Recognition of an SRPBCC family protein by a minibinder

The target, an SRPBCC family protein from an Actinomycetes bacterium: MTEPGSTREARTHIEASPETVYAMVSDLPRMGEWSPENRGGEWLDGATGPAVGAKFKGHNKRKGGWSTKVTVTAAEPGKELAFETGKGETRWRYRFEPSGGGVDVVESFEIVKVPGAIARSLTKVATGVPWEGREDDMQAGMEETLRRLKSAAEAGG

The starting binder, 67 residues long: NEFEELLEDPDNRKLFVAAVNIVYDEYRKRKKRSGDGGDDGNDPEFARLLARMKIEVIEFPPLFAPF

Structure prediction before any mutation:
Amino acid sequence: MTEPGSTREARTHIEASPETVYAMVSDLPRMGEWSPENRGGEWLDGATGPAVGAKFKGHNKRKGGWSTKVTVTAAEPGKELAFETGKGETRWRYRFEPSGGGVDVVESFEIVKVPGAIARSLTKVATGVPWEGREDDMQAGMEETLRRLKSAAEAGG
Amino acid sequence: NEFEELLEDPDNRKLFVAAVNIVYDEYRKRKKRSGDGGDDGNDPEFARLLARMKIEVIEFPPLFAPF
């Protein structure tokens, strides 16, 4: 059962510089190149890239489609990219740790607030997965994102 | 108007319709258990359920993409 503050993370090693992989991940319109769920999107309110306070609308597709607005909370090239949904209901983070001539990339999320029963019921409609399985579903999504990111970065990024 | 902004996306509008159906089904179950037949959309209980639904949708955008 998911509780407030629940966290998950996925990790991979990539044979590319931290700065190169950061540049790929932080270019959020490109996220559809490796995310199994996010199809990319657009920066909002005059933002043109990843900076603290910048807002981005992501377009997602699973069983159904939906869009989600995020606000960037950390943007340190080659070190950290973070963003949160809405008013901080979930927090997402990428950390980049230099390792053996490449980088260890850690993607994580925190479920800060568990949604109410009506919102939980929408999970299955949108994703095809009921809320009770959504945390595991997002874990698998992070693992796939990092796998595709690794392949792309090592092929020349 | 966070709610209006959210509904500008056609996909989010489809999820909103689904949310209304969920609220209506919950309302109907409560009326069935109370033995009071549901009759119209002016029932204060239905209005309260709708208000709660709108808050839940705004505060927890229906889904989070793993990036």

The site extended from the target helix that begins at A117 to an adjacent set of strands. The binder's second and third helices lay against target I118 and L122, while its C-terminal tail reached target F83, W92 and Y94. On its first helix, E2 and E5 formed salt bridges with target K87 and K69. All structures and binding outcomes described here were computed, and none was measured.

1. The first variant combined D9G, E56W and P61K. Binder D9 had hydrogen-bonded to target S67, E56 to the backbone of target I118 and A119, and P61 had grazed target T68. Our calculations indicated that these mutations strongly disfavored complex formation, and the starting design was kept. No reliable pose emerged to explain why. Tryptophan cannot accept hydrogen bonds as glutamate does, but any of the mutations could have contributed.

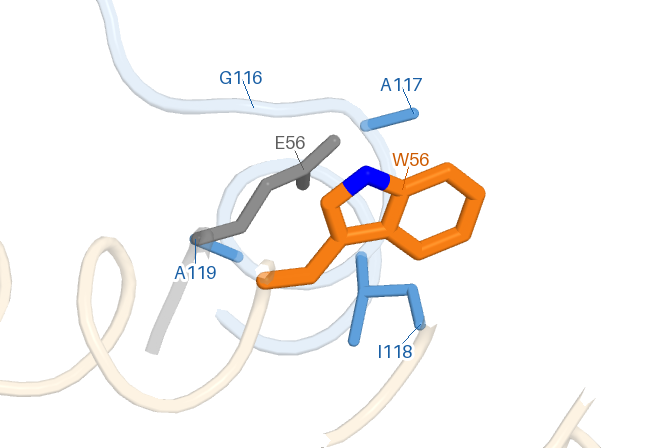
Binder mutation E56W, with the old side chain in gray, the new one in orange and target G116, A117, I118 and A119 in blue. In every panel, a dashed line is a polar contact in that particular model; the discussion ignores those that don't recur across predictions.

2. Next came E2D, L15A and R52E. Binder E2 had paired with target K87, L15 had rested on target V125 and A126, and R52 had brushed target I118. Placed in the starting design, the mutations shifted predicted binding very unfavorably and were dropped. The binder could not be positioned with confidence, so a shortened salt-bridge reach and lost nonpolar surface remained only possible causes.

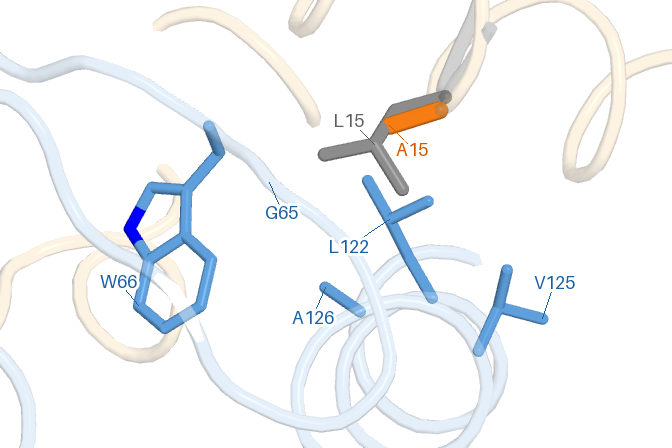
Binder mutation L15A with target G65, W66, L122, V125 and A126.

3. L15V and F64H changed the leucine on target V125 and A126 and the phenylalanine on target T90. Carrying both, the modelled complex appeared less stable than that of the starting design, which was retained. V15 met target L122, and H64 hydrogen-bonded to target T85, T90 and, through its backbone, R134. Binder D9 gained a salt bridge to target K57, while E59 lost its own to target K113. The new polar bonds may not have repaid the loss of hydrophobic surface.

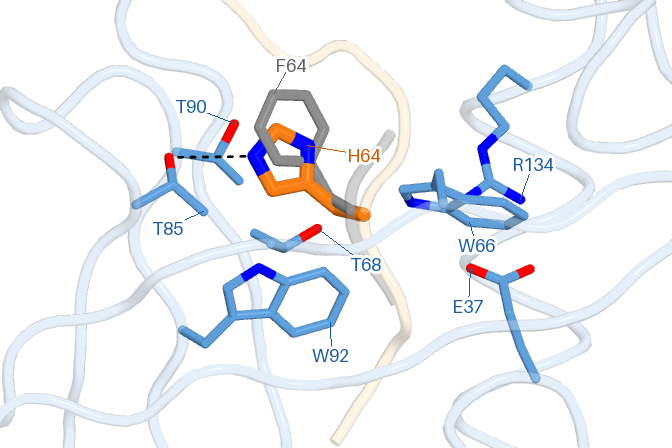
Binder mutation F64H among target W66, T85, T90, W92 and R134.

4. V23I and F60I altered a valine touching target I118 and a ring set against target E89, T90, P115 and W131. The variant showed reduced predicted binding and was set aside. I23 stayed on target I118, whereas I60 exchanged the ring's partners for target A119 and L122. The smaller, branched side chain at position 60 probably filled the site less well.

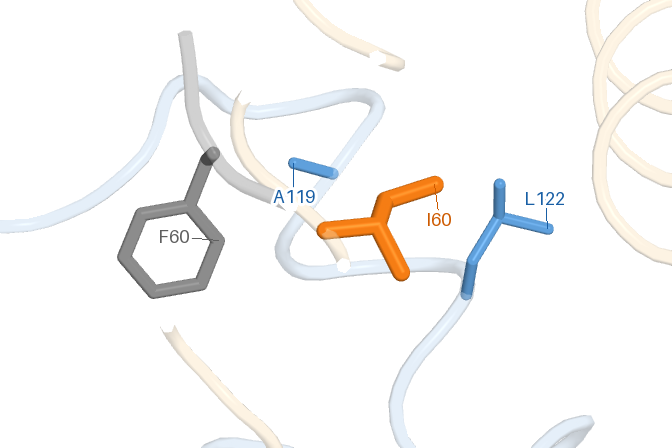
Binder mutation F60I beside target A119 and L122, with the old binder superimposed on the new pose.

5. A19M, E56Q and P62Y were made together. Binder A19 and, faintly, P62 had touched target L122, while E56 had bonded to the start of the same target helix. The resulting complex was predicted to be looser, so the starting design stood. M19 reached target I118, Q56 bonded to the backbone of target A117 through A119, and Y62 met target T85, G86 and E89. However, binder L15 and F60 lost some packing. Charge may also have mattered, since the exposed amides of a helix N-terminus favor an anion.

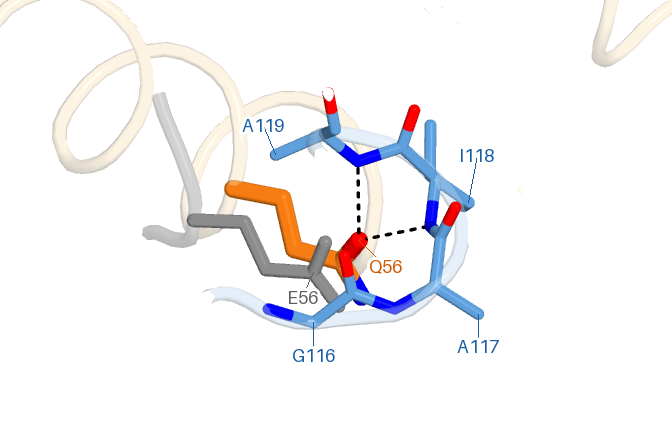
Binder mutation E56Q with target G116, A117, I118 and A119.

6. P61A and P62N replaced adjacent prolines in the third helix that had only skimmed target T68 and L122. Our calculations indicated that the pair favored complex formation, and this became the best design so far. The A61 backbone bonded to target T68 and the N62 backbone to target T85, with N62 also lying against target G86 and E89. Binder L15 moved onto target L122. Proline restricts the main chain and lacks an amide hydrogen, so its removal plausibly let this segment settle against the target strands.

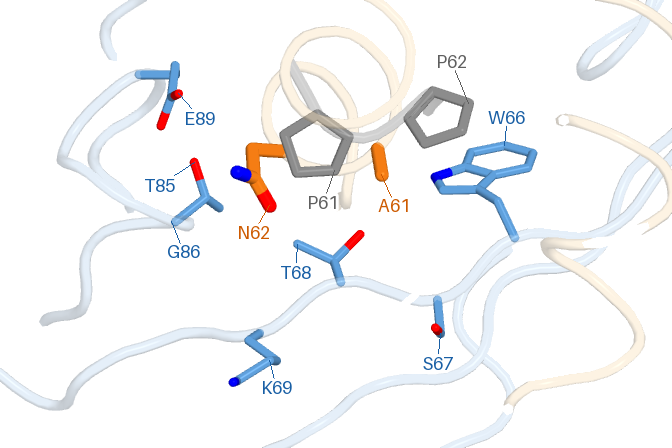
Binder mutations P61A and P62N near target T68, T85, G86 and E89, with the old binder superimposed on the new pose.

7. L63I and P66S followed. Binder L63 by now lay on target P115 and W131, its backbone bonded to target T90; P66 lay on target E37 and W92, its backbone bonded to target N38. Placed in the best design so far, the mutations shifted predicted binding favorably, and both were carried forward. I63 kept its bond and fitted against target E89, K113 and P115, while the S66 backbone bonded to target E37, N38 and N60. A more adaptable tail may have helped, although neither mutation was tested alone.

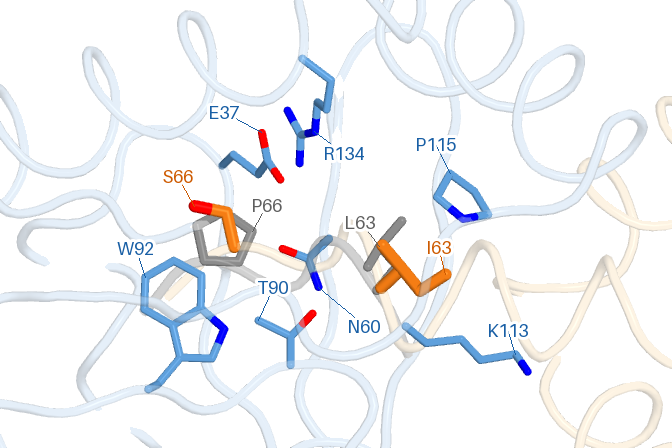
Binder mutations L63I and P66S with target E37, N60, T90, W92, K113 and P115.

8. K14R and F46Y changed residues in the second and third helices that had no persistent contact with the target. Carrying them, the modelled complex appeared about as stable as with the best design so far, and they were not adopted. R14 approached the like charge of target K61, and Y46 stayed out of contact. Conservative changes at these peripheral positions seemed to matter little.

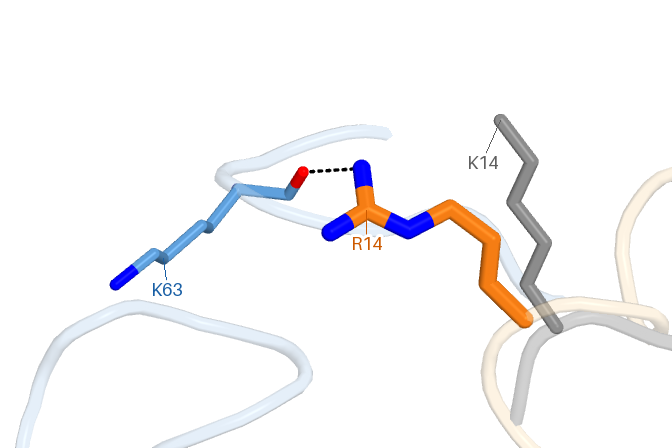
Binder mutation K14R with target K63.

9. E56R, F64I and S66T were combined. Binder E56 had capped the target helix at A117 through A119, F64 had touched target P115 and R134, and S66 had bonded to target E37, N38 and N60. The variant showed greatly reduced predicted binding and was discarded. R56 lost the capping bonds and sat near target K113, I64 moved to target W66, and T66 bonded to target E37 and R134 but no longer to N38 or N60. Charge reversal at the cap was a likely contributor.

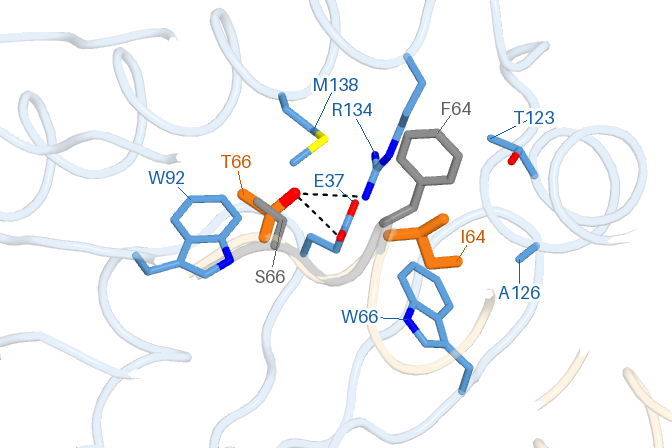
Binder mutations S66T and F64I with target E37, W66, W92 and R134.

10. A61S and A65D replaced alanines that both met target T68, the first by a backbone hydrogen bond and the second by packing. The complex was predicted to be much looser than with the best design so far, which was kept. S61 preserved its bond, and D65 bonded to target N38 but came close to target E37. Repulsion between the carboxylates, and the cost of stripping water from aspartate, probably outweighed the added bond.

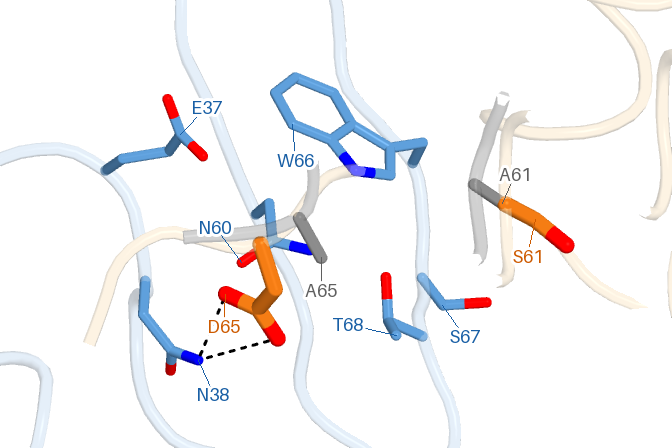
Binder mutations A65D and A61S with target E37, N38, N60 and T68.

11. A65D was then paired with F60A. Binder A65 had rested on target T68, and F60 by this stage spanned target W66, A119, L122, T123 and A126. Our calculations indicated that the pair disfavored complex formation, and it was dropped. A60 reached only target A119 and L122, while D65 bonded to target N38 and N60 but again neighbored E37. Lost aromatic packing and charge repulsion were both plausible causes.

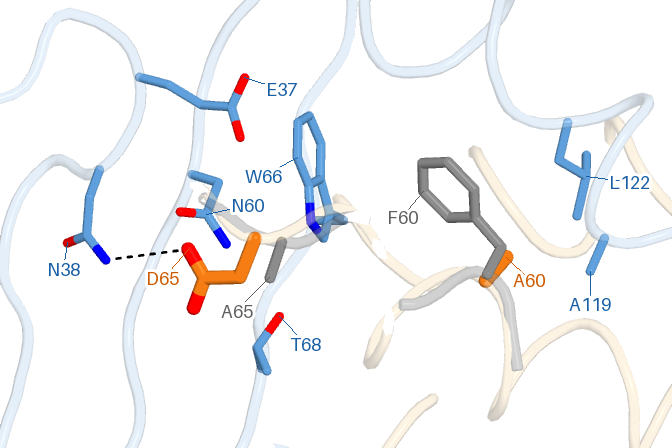
Binder mutations A65D and F60A with target E37, N38, N60, W66, A119 and L122.

12. L6F, Y24R and E26F altered residues in the first two helices, none in lasting contact with the target. Placed in the best design so far, they shifted predicted binding favorably, and all were carried forward. F26 lay on target A117 and I118, F6 grazed target S67, and R24 remained unengaged. Binder F60 also reached target T127 and A61 engaged target W66, though D9 lost a salt bridge to target K57. Wider nonpolar coverage of the target helix was a reasonable explanation, but the share of each mutation was unknown.

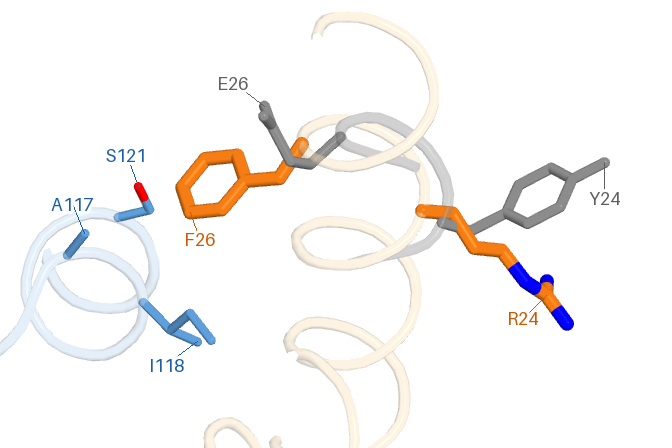
Binder mutations E26F and Y24R with target A117, I118 and S121.

13. N1S and E59Q changed the binder's first residue, which had no steady partner, and the glutamate paired with target K113. Carrying them, the modelled complex appeared about as stable as with the best design so far, which stayed in place. Q59 gave up the salt bridge and bonded to the backbone of target G116. Either the bridge was worth little or the new bond made up for it.

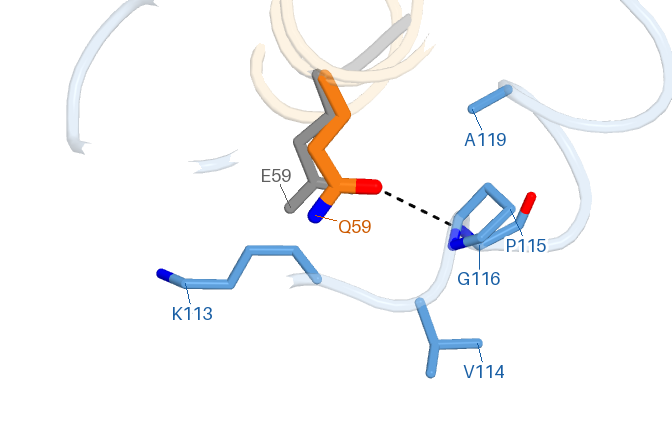
Binder mutation E59Q with target K113, V114, P115 and G116.

14. F60M and F67R replaced two aromatic rings. Binder F60 had lain between target W66 and the helix bearing L122, and F67 against target N38, V70, F83 and W92, its backbone bonded to target Y94. The variant showed reduced predicted binding and was not kept. M60 lost target W66 and T127. R67 lay against target M31, F83 and W92, its backbone now bonded to target S35 and T145. Thinner packing and a charge in largely nonpolar surroundings could each have been costly.

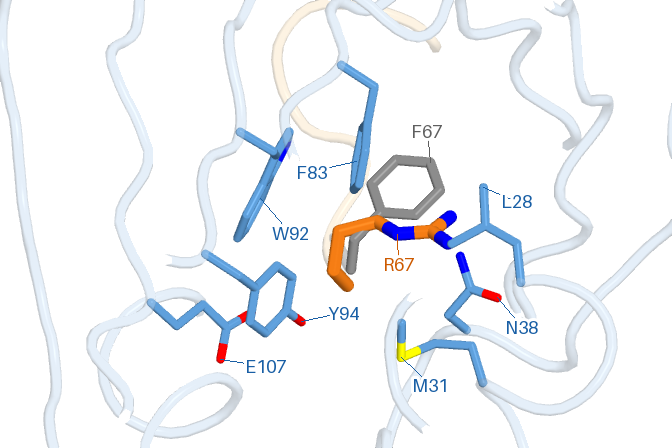
Binder mutation F67R among target M31, N38, F83, W92, Y94 and E107.

15. E59S, F60L and I63H all fell in the third helix. Binder E59 had paired with target K113, F60 had bridged target W66 and the helix, and I63 had touched target E89, K113 and P115 while bonding to target T90. The complex was predicted to be much looser than with the best design so far, and the variant was rejected. S59 made only glancing contacts, L60 met just target P115, A119 and L122, and H63 lay among target T90, I111, P115 and W131, bonding instead to the K113 backbone. Binder F26 and E56 both lost contact with target A117, suggesting that the disturbance had spread.

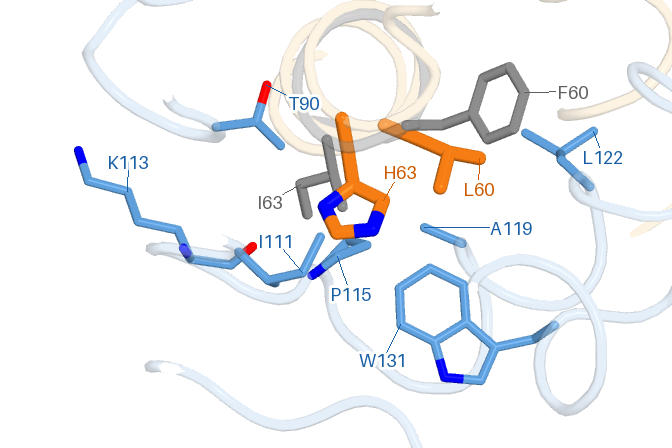
Binder mutations I63H and F60L with target T90, I111, K113, P115, L122 and W131.

16. E2W, F26K and F67M were made together. Binder E2 had paired with target K87, F26 had covered target A117 and I118, and F67 had sat among target N38, V70, F83 and W92. Our calculations indicated that the mutations disfavored complex formation, and they were dropped. W2 found no steady partner and K26 hardly reached target I118, while M67 kept most of the ring's contacts and added target L28. Binder A61 also let go of target W66. The lost salt bridge and helix coverage offered a readier explanation than the methionine, though the effects were not separated.

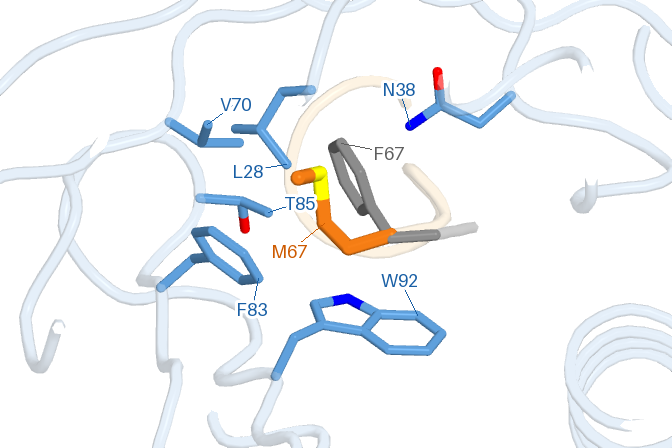
Binder mutation F67M among target L28, N38, V70, F83 and W92.

The best design overall was variant 12, which carried L6F, Y24R, E26F, P61A, P62N, L63I and P66S. It was predicted to bind far better than the starting design, and its interface was modelled with confidence.

Its sequence: NEFEEFLEDPDNRKLFVAAVNIVRDFYRKRKKRSGDGGDDGNDPEFARLLARMKIEVIEFANIFASF

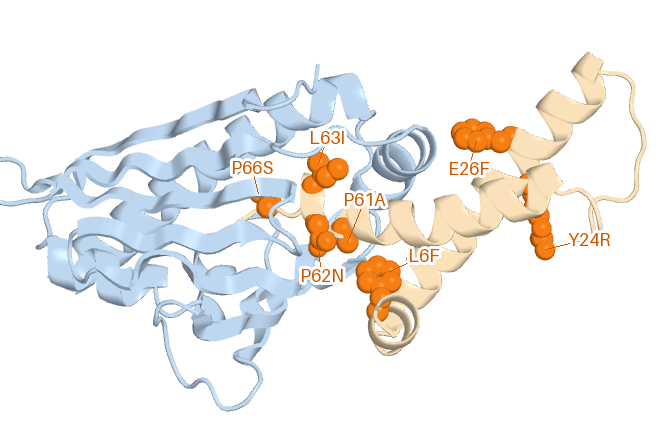
The whole final complex, with the target in pale blue, the binder in pale orange and the side chains that differ from the start as orange spheres.

The predictions favored a binder that held both the target helix and the neighboring strands. On the helix, they favored a glutamate at binder position 56 to cap the backbone of target A117 through A119, and a phenylalanine at 60 to span from target W66 to L122 and its neighbors. Every variant that replaced either fared worse, though always alongside other mutations. Nonpolar binder residues at 15, 19, 22, 26, 53 and 57 completed the cover around target I118 and L122.

Along the strands, the predictions favored a binder segment from 61 to 67 that was free of proline and made backbone hydrogen bonds to the target. The preferred side chains were small at 61, 65 and 66, asparagine at 62, isoleucine at 63, and phenylalanine at 64 and 67. Binder positions 1, 14, 46 and 59 tolerated conservative changes. The models argued against an acid at 65 beside target E37, a positive charge at 26, 56 or 67, histidine at 63 or 64, and smaller side chains at 15 or 60.